The target is Tudor domain-containing protein 7.

Target sequence: ENLYFQGMLEGDLVSKMLRAVLQSHKNGVALPRLQGEYRSLTGDWIPFKQLGFPTLEAYLRSVPAVVRIETSRSGEITCYAMACTETAR

Starting minibinder: SFDEEIQRKIDEVEEILSSPDIDEEKLKRIEELLRELIKMLRKAPSDREALKFLRMIWRLFKMYIEIRARQ

In silico complex, binder last:
Amino acid sequence: ENLYFQGMLEGDLVSKMLRAVLQSHKNGVALPRLQGEYRSLTGDWIPFKQLGFPTLEAYLRSVPAVVRIETSRSGEITCYAMACTETAR
Amino acid sequence: SFDEEIQRKIDEVEEILSSPDIDEEKLKRIEELLRELIKMLRKAPSDREALKFLRMIWRLFKMYIEIRARQ
């Protein structure tokens, strides 16, 4: 009954908090550190399973308007705020 | 003010969540307030300035979810 409302509201809140976290890290956040940084600023983990995703990476790929994912030659993944691209000041 | 209006709505949600008897009418009121709060935060100058309120709203949302799960 309330699952649609809960899912929409949860998604909106998480997206806004994620954007704020990434905007505070202009040089990006390595994927293994993202949950720690998110928790530090918001007080809770990114709830990707409750949002319907099997992994954190799957969730992040679902919100390309919020986060840009880049992979290095060594396979390391870094997350950036979409509004703060490599050319943004 | 914008901040005062947001704070007042947050305070109302907290008051309802602290009440001893939370019926369906009160739960629907919380839902309405949370929807309004999210709409208002879309207008914030930046997500960083909104972070204080987002943390508060997220905690209230989790309390709401817990109560709904018991219904």

All structures and outcomes described here were computed, and none was measured in an experiment.

## Step 1: Position 42

Changing the binder's arginine 42 to aspartate, in helix 2, gave a design predicted to bind better. The arginine had only grazed the target's Lys16, whereas aspartate formed a salt bridge with it, so replacing like charges with opposite ones probably helped. Asp42 was carried forward.

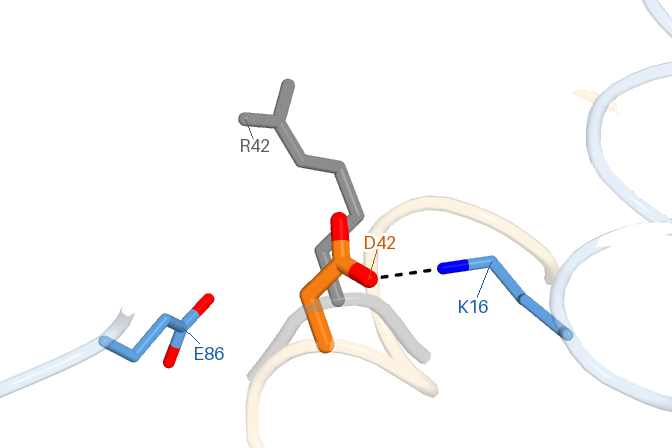
Arginine 42 to aspartate near target Lys16 and Glu86, with the old side chain gray, the new one orange and target residues blue. The close-ups each come from a single predicted structure, whose polar contacts are dashed; the text counts only contacts that most of the models share.

## Step 2: Position 46

Serine 46 to isoleucine, in a binder loop, left predicted binding about the same. Isoleucine reached the target's Arg19 and Ala20, which serine had not, but the binder's Tyr64 lost target Gln6. Serine stayed.

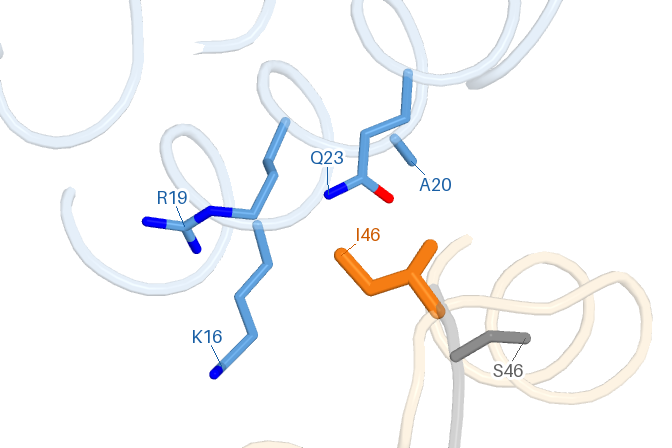
Serine 46 to isoleucine, with target Arg19 and Ala20.

## Step 3: Positions 31, 38 and 53

With glutamate 31 to tyrosine, isoleucine 38 to asparagine and phenylalanine 53 to leucine, the design was predicted to bind better. Tyr31 settled against the target's Phe5 and Leu9 and hydrogen-bonded to the Phe5 backbone. Asn38 kept isoleucine's contacts with target Leu9 and Leu13 while adding hydrogen bonds to Asp12 and Lys16, suggesting that an amide suited this partly charged patch. Position 53 had no steady contact either way, and Asp42's salt bridge disappeared. All three were kept, though their contributions could not be separated.

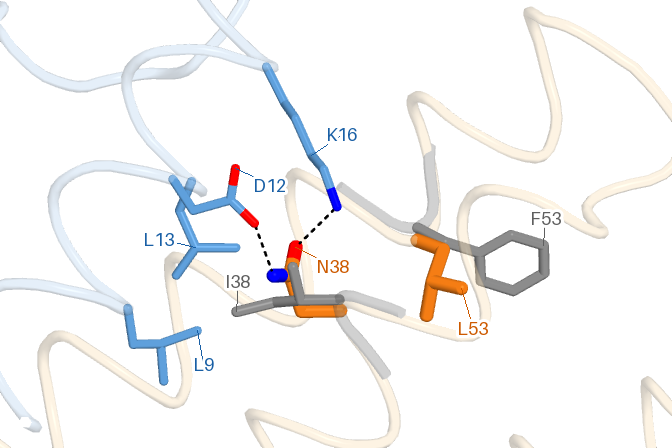
Isoleucine 38 to asparagine and phenylalanine 53 to leucine, with target Leu9, Asp12, Leu13 and Lys16.

## Step 4: Positions 50, 51 and 68

Alanine 50 to tyrosine, leucine 51 to isoleucine and arginine 68 to alanine, all in helix 3, made no appreciable difference to predicted binding. Tyr50 merely brushed the target's Lys16, and Ile51 preserved the contact with target Leu41. Arg68's hydrogen bond to target Gln6 went, but the binder's Tyr64 supplied another. The set was not adopted.

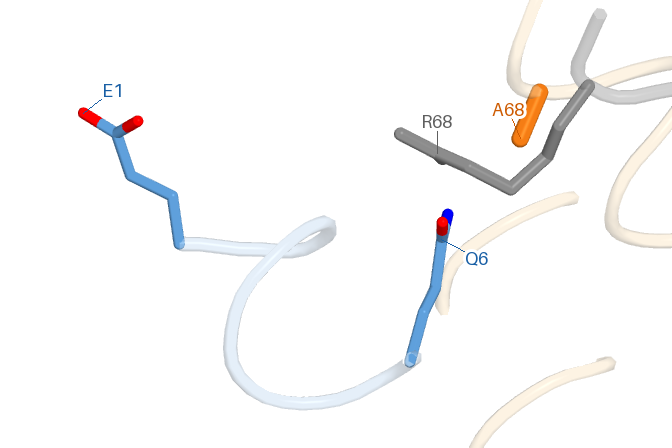
Arginine 68 to alanine, with target Glu1 and Gln6.

## Step 5: Position 68

On its own, arginine 68 to alanine was predicted to bind much like the best design so far. The hydrogen bond to the target's Gln6 vanished again, so it seemed to contribute little. Arginine remained.

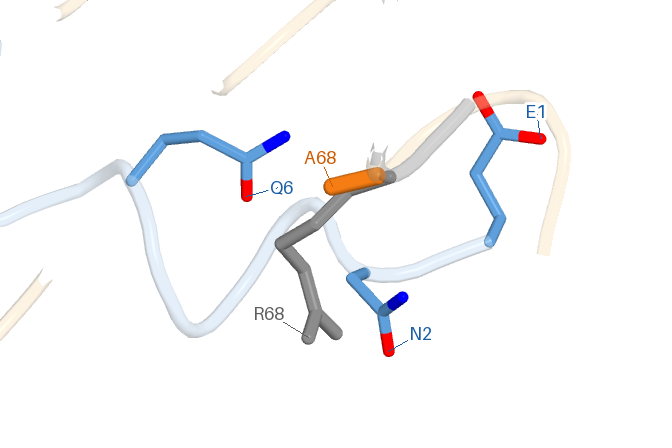
Arginine 68 to alanine, with target Glu1, Asn2 and Gln6.

## Step 6: Positions 57, 58 and 64

The combination of isoleucine 57 to leucine, tryptophan 58 to tyrosine and tyrosine 64 to lysine was predicted to bind far worse, and was dropped. Tryptophan had spanned the target's Glu10, Leu13, Val14, Met17 and Pro47 and hydrogen-bonded to Asp44. Of these, the smaller tyrosine retained only Leu13 and Met17, turning to target Thr42 and Tyr38. That was a plausible cause, although the other substitutions, which changed their own contacts little, could have contributed.

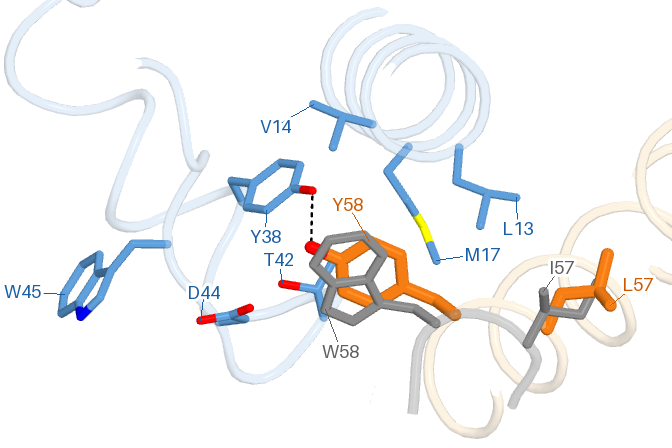
Tryptophan 58 to tyrosine and isoleucine 57 to leucine, with target Leu13, Val14, Met17, Tyr38 and Asp44.

## Step 7: Positions 51, 54 and 61

Leucine 51 to proline, leucine 54 to serine and phenylalanine 61 to tyrosine produced a design predicted to bind worse. Pro51 traded the target's Leu41 for Ala20, and Ser54 lost Leu13 and Lys16, holding only Met17. Tyr61 largely preserved phenylalanine's contacts. Lost hydrophobic bulk and a proline within helix 3 were the likelier culprits, and none of the three was kept.

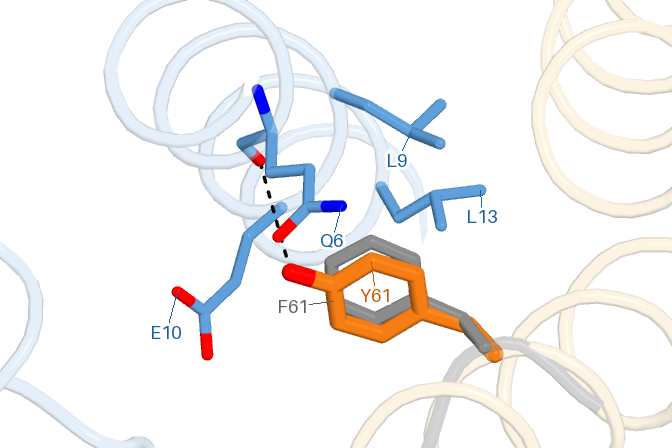
Phenylalanine 61 to tyrosine, with target Gln6, Leu9, Glu10 and Leu13.

## Step 8: Positions 31, 50 and 65

After tyrosine 31 to glutamate, alanine 50 to tyrosine and isoleucine 65 to lysine, the design was predicted to bind better. Lys65 kept isoleucine's contact with the target's Gln6 and added a salt bridge to Glu10. The restored Glu31 touched only target Phe5, while the binder's Leu34 now met both Phe5 and Leu9. Tyr50 again just skimmed target Lys16. The new charge pair was an appealing explanation, but was never tested alone. All three were carried forward.

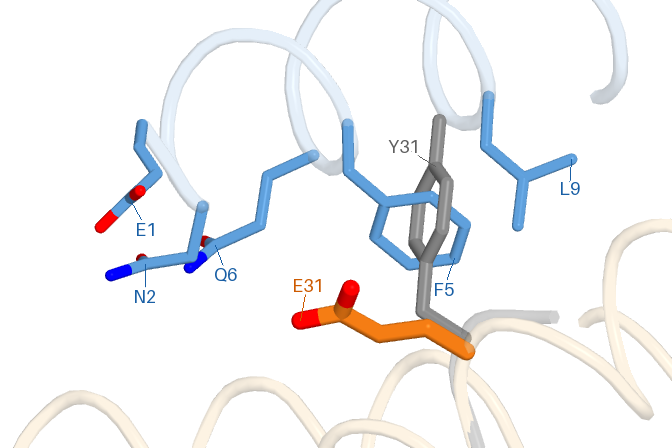
Tyrosine 31 to glutamate, with target Phe5, Gln6 and Leu9.

## Step 9: Position 64

Tyrosine 64 to arginine was predicted to bind far worse. The ring had rested against the target's Phe5 and Gln6, whereas arginine scarcely reached Phe5, and the binder's Leu34 and Asn38 also lost target Leu9. A ring here apparently steadied this end of the interface better than a flexible, charged chain. Tyrosine stayed.

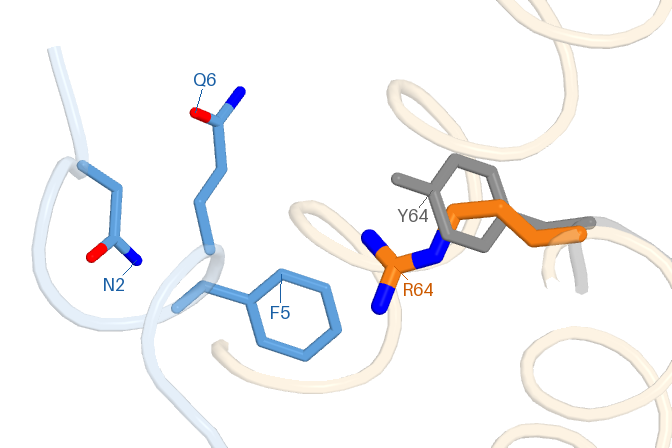
Tyrosine 64 to arginine, with target Asn2, Phe5 and Gln6.

## Step 10: Positions 51, 54 and 61

A variant carrying leucine 51 to methionine, leucine 54 to glutamine and phenylalanine 61 to arginine was predicted to bind far worse, and was discarded. It could not be placed reliably on the target, so its contacts were unknown. Polar side chains may have fitted poorly where Leu54 and Phe61 had covered the target's Met17, Leu9 and Leu13.

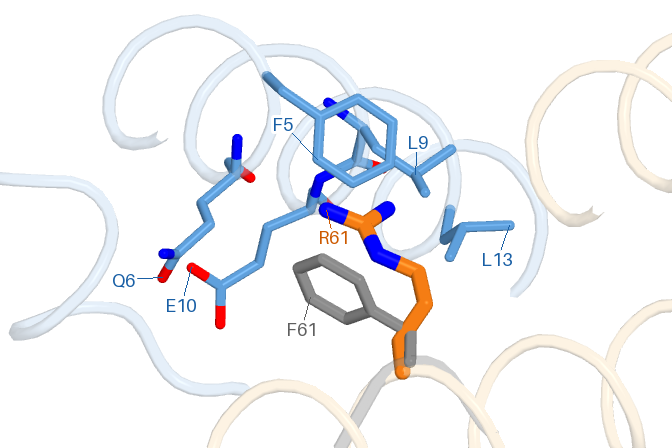
Phenylalanine 61 to arginine, laid onto the earlier design's pose, with target Leu9, Glu10 and Leu13.

## Step 11: Position 31

Predicted binding hardly moved with glutamate 31 to phenylalanine. The ring added the target's Gln6 and Leu9 to the existing Phe5 contact, but the binder's Leu34 lost Phe5 and Leu9. One hydrophobic side chain seemed simply to stand in for another, and glutamate was retained.

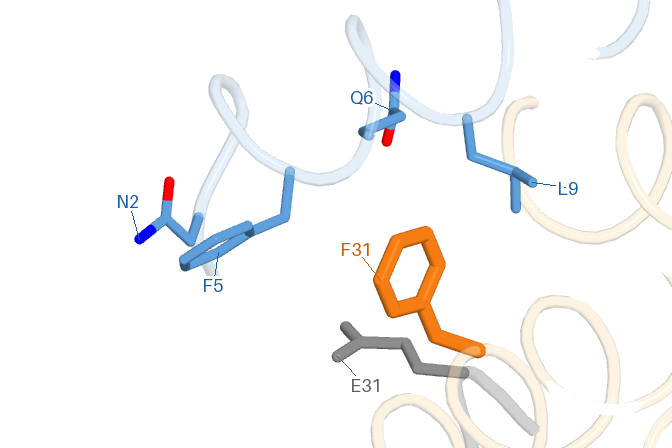
Glutamate 31 to phenylalanine, with target Phe5, Gln6 and Leu9.

## Step 12: Positions 34, 41 and 55

Together, leucine 34 to glutamate, leucine 41 to threonine and arginine 55 to lysine were predicted to bind far worse. Glu34 gave up the target's Leu9 for Tyr4, Thr41 lost target Lys16, and Lys55 lacked arginine's hydrogen bond to the backbone of target Leu41. The whole binder shifted, making blame hard to assign. The set was rejected.

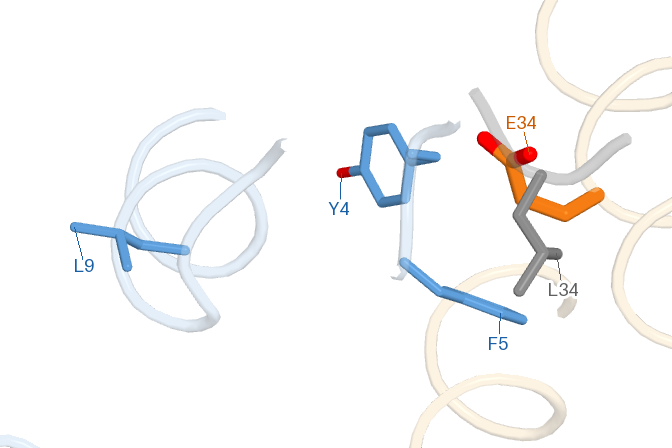
Leucine 34 to glutamate, with target Tyr4, Phe5 and Leu9.

## Step 13: Positions 28, 34 and 62

Lysine 28 to isoleucine, leucine 34 to alanine and lysine 62 to arginine gave a design predicted to bind far worse. Position 28 had been marginal, and Arg62 maintained the salt bridge to the target's Asp44. Suspicion fell on the short Ala34, which no longer reached target Leu9, a contact the binder's Asn38 also lost. Nothing was carried forward.

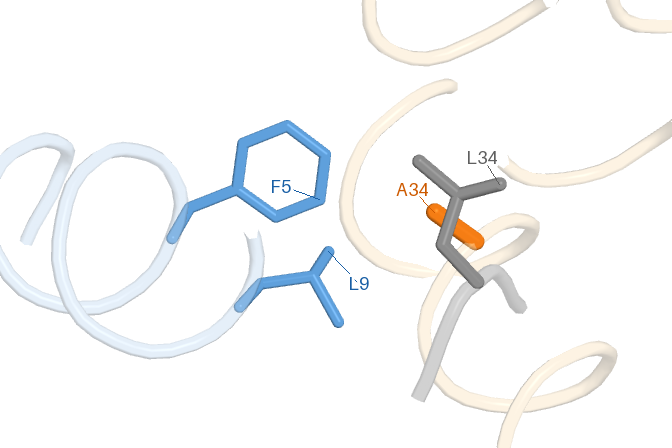
Leucine 34 to alanine, with target Phe5 and Leu9.

## Step 14: Positions 8, 18 and 35

With arginine 8 to alanine, serine 18 to aspartate and arginine 35 to alanine, predicted binding was essentially unchanged. The first two lay in helix 1 and made no steady target contact. Ala35 nearly let go of the target's Phe5, suggesting that contact was dispensable, though a new salt bridge from binder Lys28 to target Glu1 may have compensated. The best design so far stood.

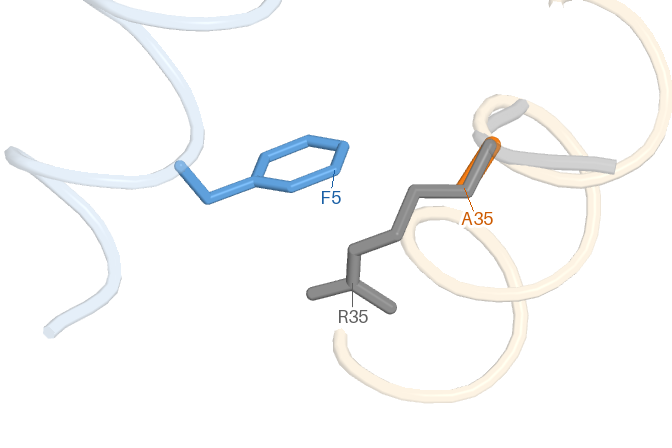
Arginine 35 to alanine, with target Phe5.

## Step 15: Positions 34, 35 and 61

The design with leucine 34 to valine, arginine 35 to lysine and phenylalanine 61 to valine was predicted to bind far worse, and was set aside. Lys35 still touched the target's Phe5, but Val34 lost Leu9 and Val61 lost Gln6 and Glu10. The binder's Asn38 and Arg55 also shed hydrogen bonds. Hydrophobicity without sufficient reach was apparently not enough.

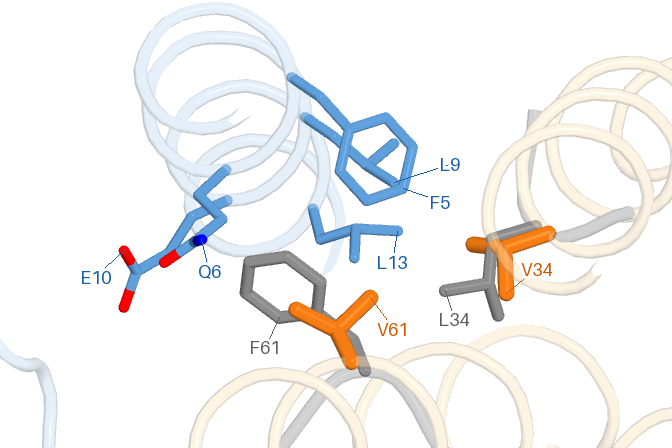
Phenylalanine 61 to valine and leucine 34 to valine, with target Phe5, Gln6, Leu9, Glu10 and Leu13.

## Step 16: Position 61

By itself, phenylalanine 61 to asparagine was predicted to bind worse. Like valine, asparagine touched the target's Leu9 and Leu13 but missed Gln6 and Glu10, implying that the broad ring mattered for covering this helix face. Phenylalanine was kept.

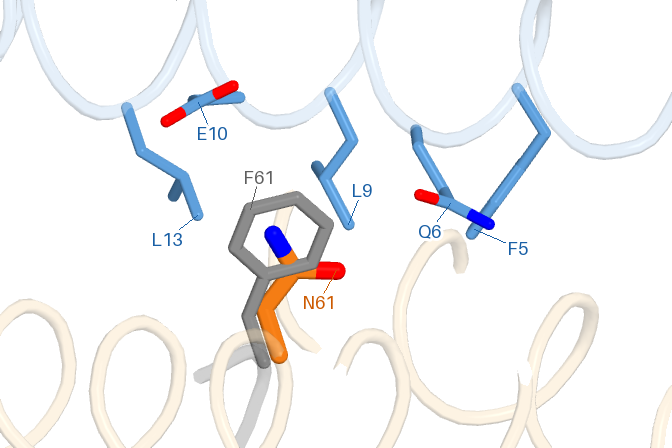
Phenylalanine 61 to asparagine, with target Gln6, Leu9, Glu10 and Leu13.

## Step 17: Positions 54, 58 and 68

Changing leucine 54 to isoleucine, tryptophan 58 to histidine and arginine 68 to histidine left a design predicted to bind far worse. Ile54 preserved its contacts, and His68 gained hydrogen bonds to the target's Asn2 and Gln6. His58, however, lost target Glu10, Leu13 and Val14 and the hydrogen bond to Asp44. As in step 6, the smaller ring was the likely but unproven cause. None was adopted.

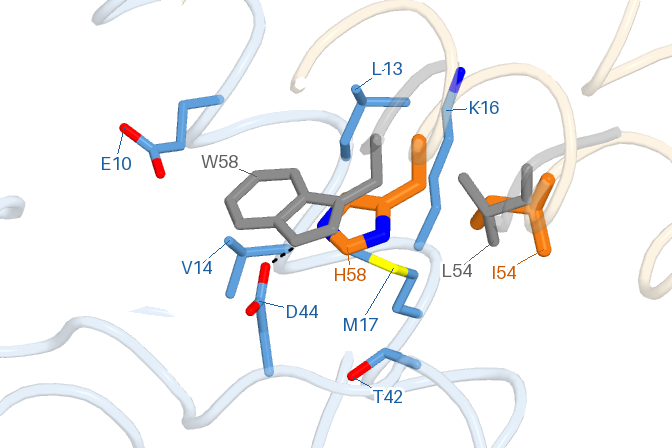
Tryptophan 58 to histidine and leucine 54 to isoleucine, with target Glu10, Leu13, Val14, Met17 and Asp44.

## Step 18: Position 34

Leucine 34 to glutamine, made alone, was predicted to bind far worse. Glutamine still touched the target's Phe5 but lost Leu9, as every replacement here had, and the binder's Asn38 lost both Leu9 and its hydrogen bond to Asp12. Leucine's length and nonpolar tip probably helped seat helix 2, and it stayed.

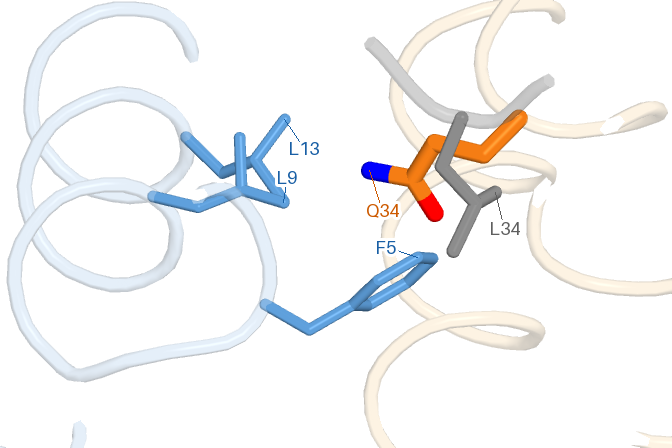
Leucine 34 to glutamine, with target Phe5, Leu9 and Leu13.

## The resulting design

The best design overall came from step 8. It differed from the start by Asn38, Asp42, Tyr50, Leu53 and Lys65, and was predicted to bind far better, with a confidently modelled interface.

Final sequence: SFDEEIQRKIDEVEEILSSPDIDEEKLKRIEELLRELNKMLDKAPSDREYLKLLRMIWRLFKMYKEIRARQ

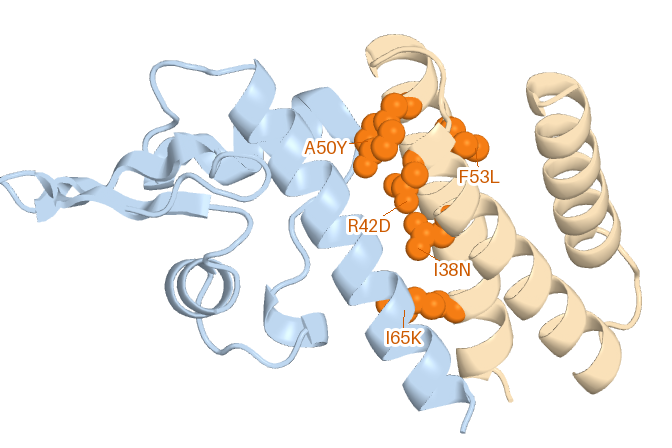
The final complex, with the target pale blue, the binder pale orange and side chains that differ from the start as orange spheres.

## What the target wants

The predictions favored large nonpolar side chains from binder helices 2 and 3 over the target's Phe5, Leu9, Leu13, Val14 and Met17. Single substitutions supported leucine at binder position 34, phenylalanine at 61 and tyrosine at 64. Tryptophan at 58 and a leucine-like residue at 54 also looked important, though only from combined substitutions.

Around that core, the favored designs matched the target's charged residues: Asn38 met target Asp12 and Lys16, Lys62 met Asp44, and Lys65 met Glu10. Aspartate was favored over arginine at binder position 42, although its salt bridge did not persist. Positions 31, 35, 46 and 68 tolerated change, and extra contacts there did not reliably help. The predictions argued chiefly against shrinking the core side chains or making them polar or charged.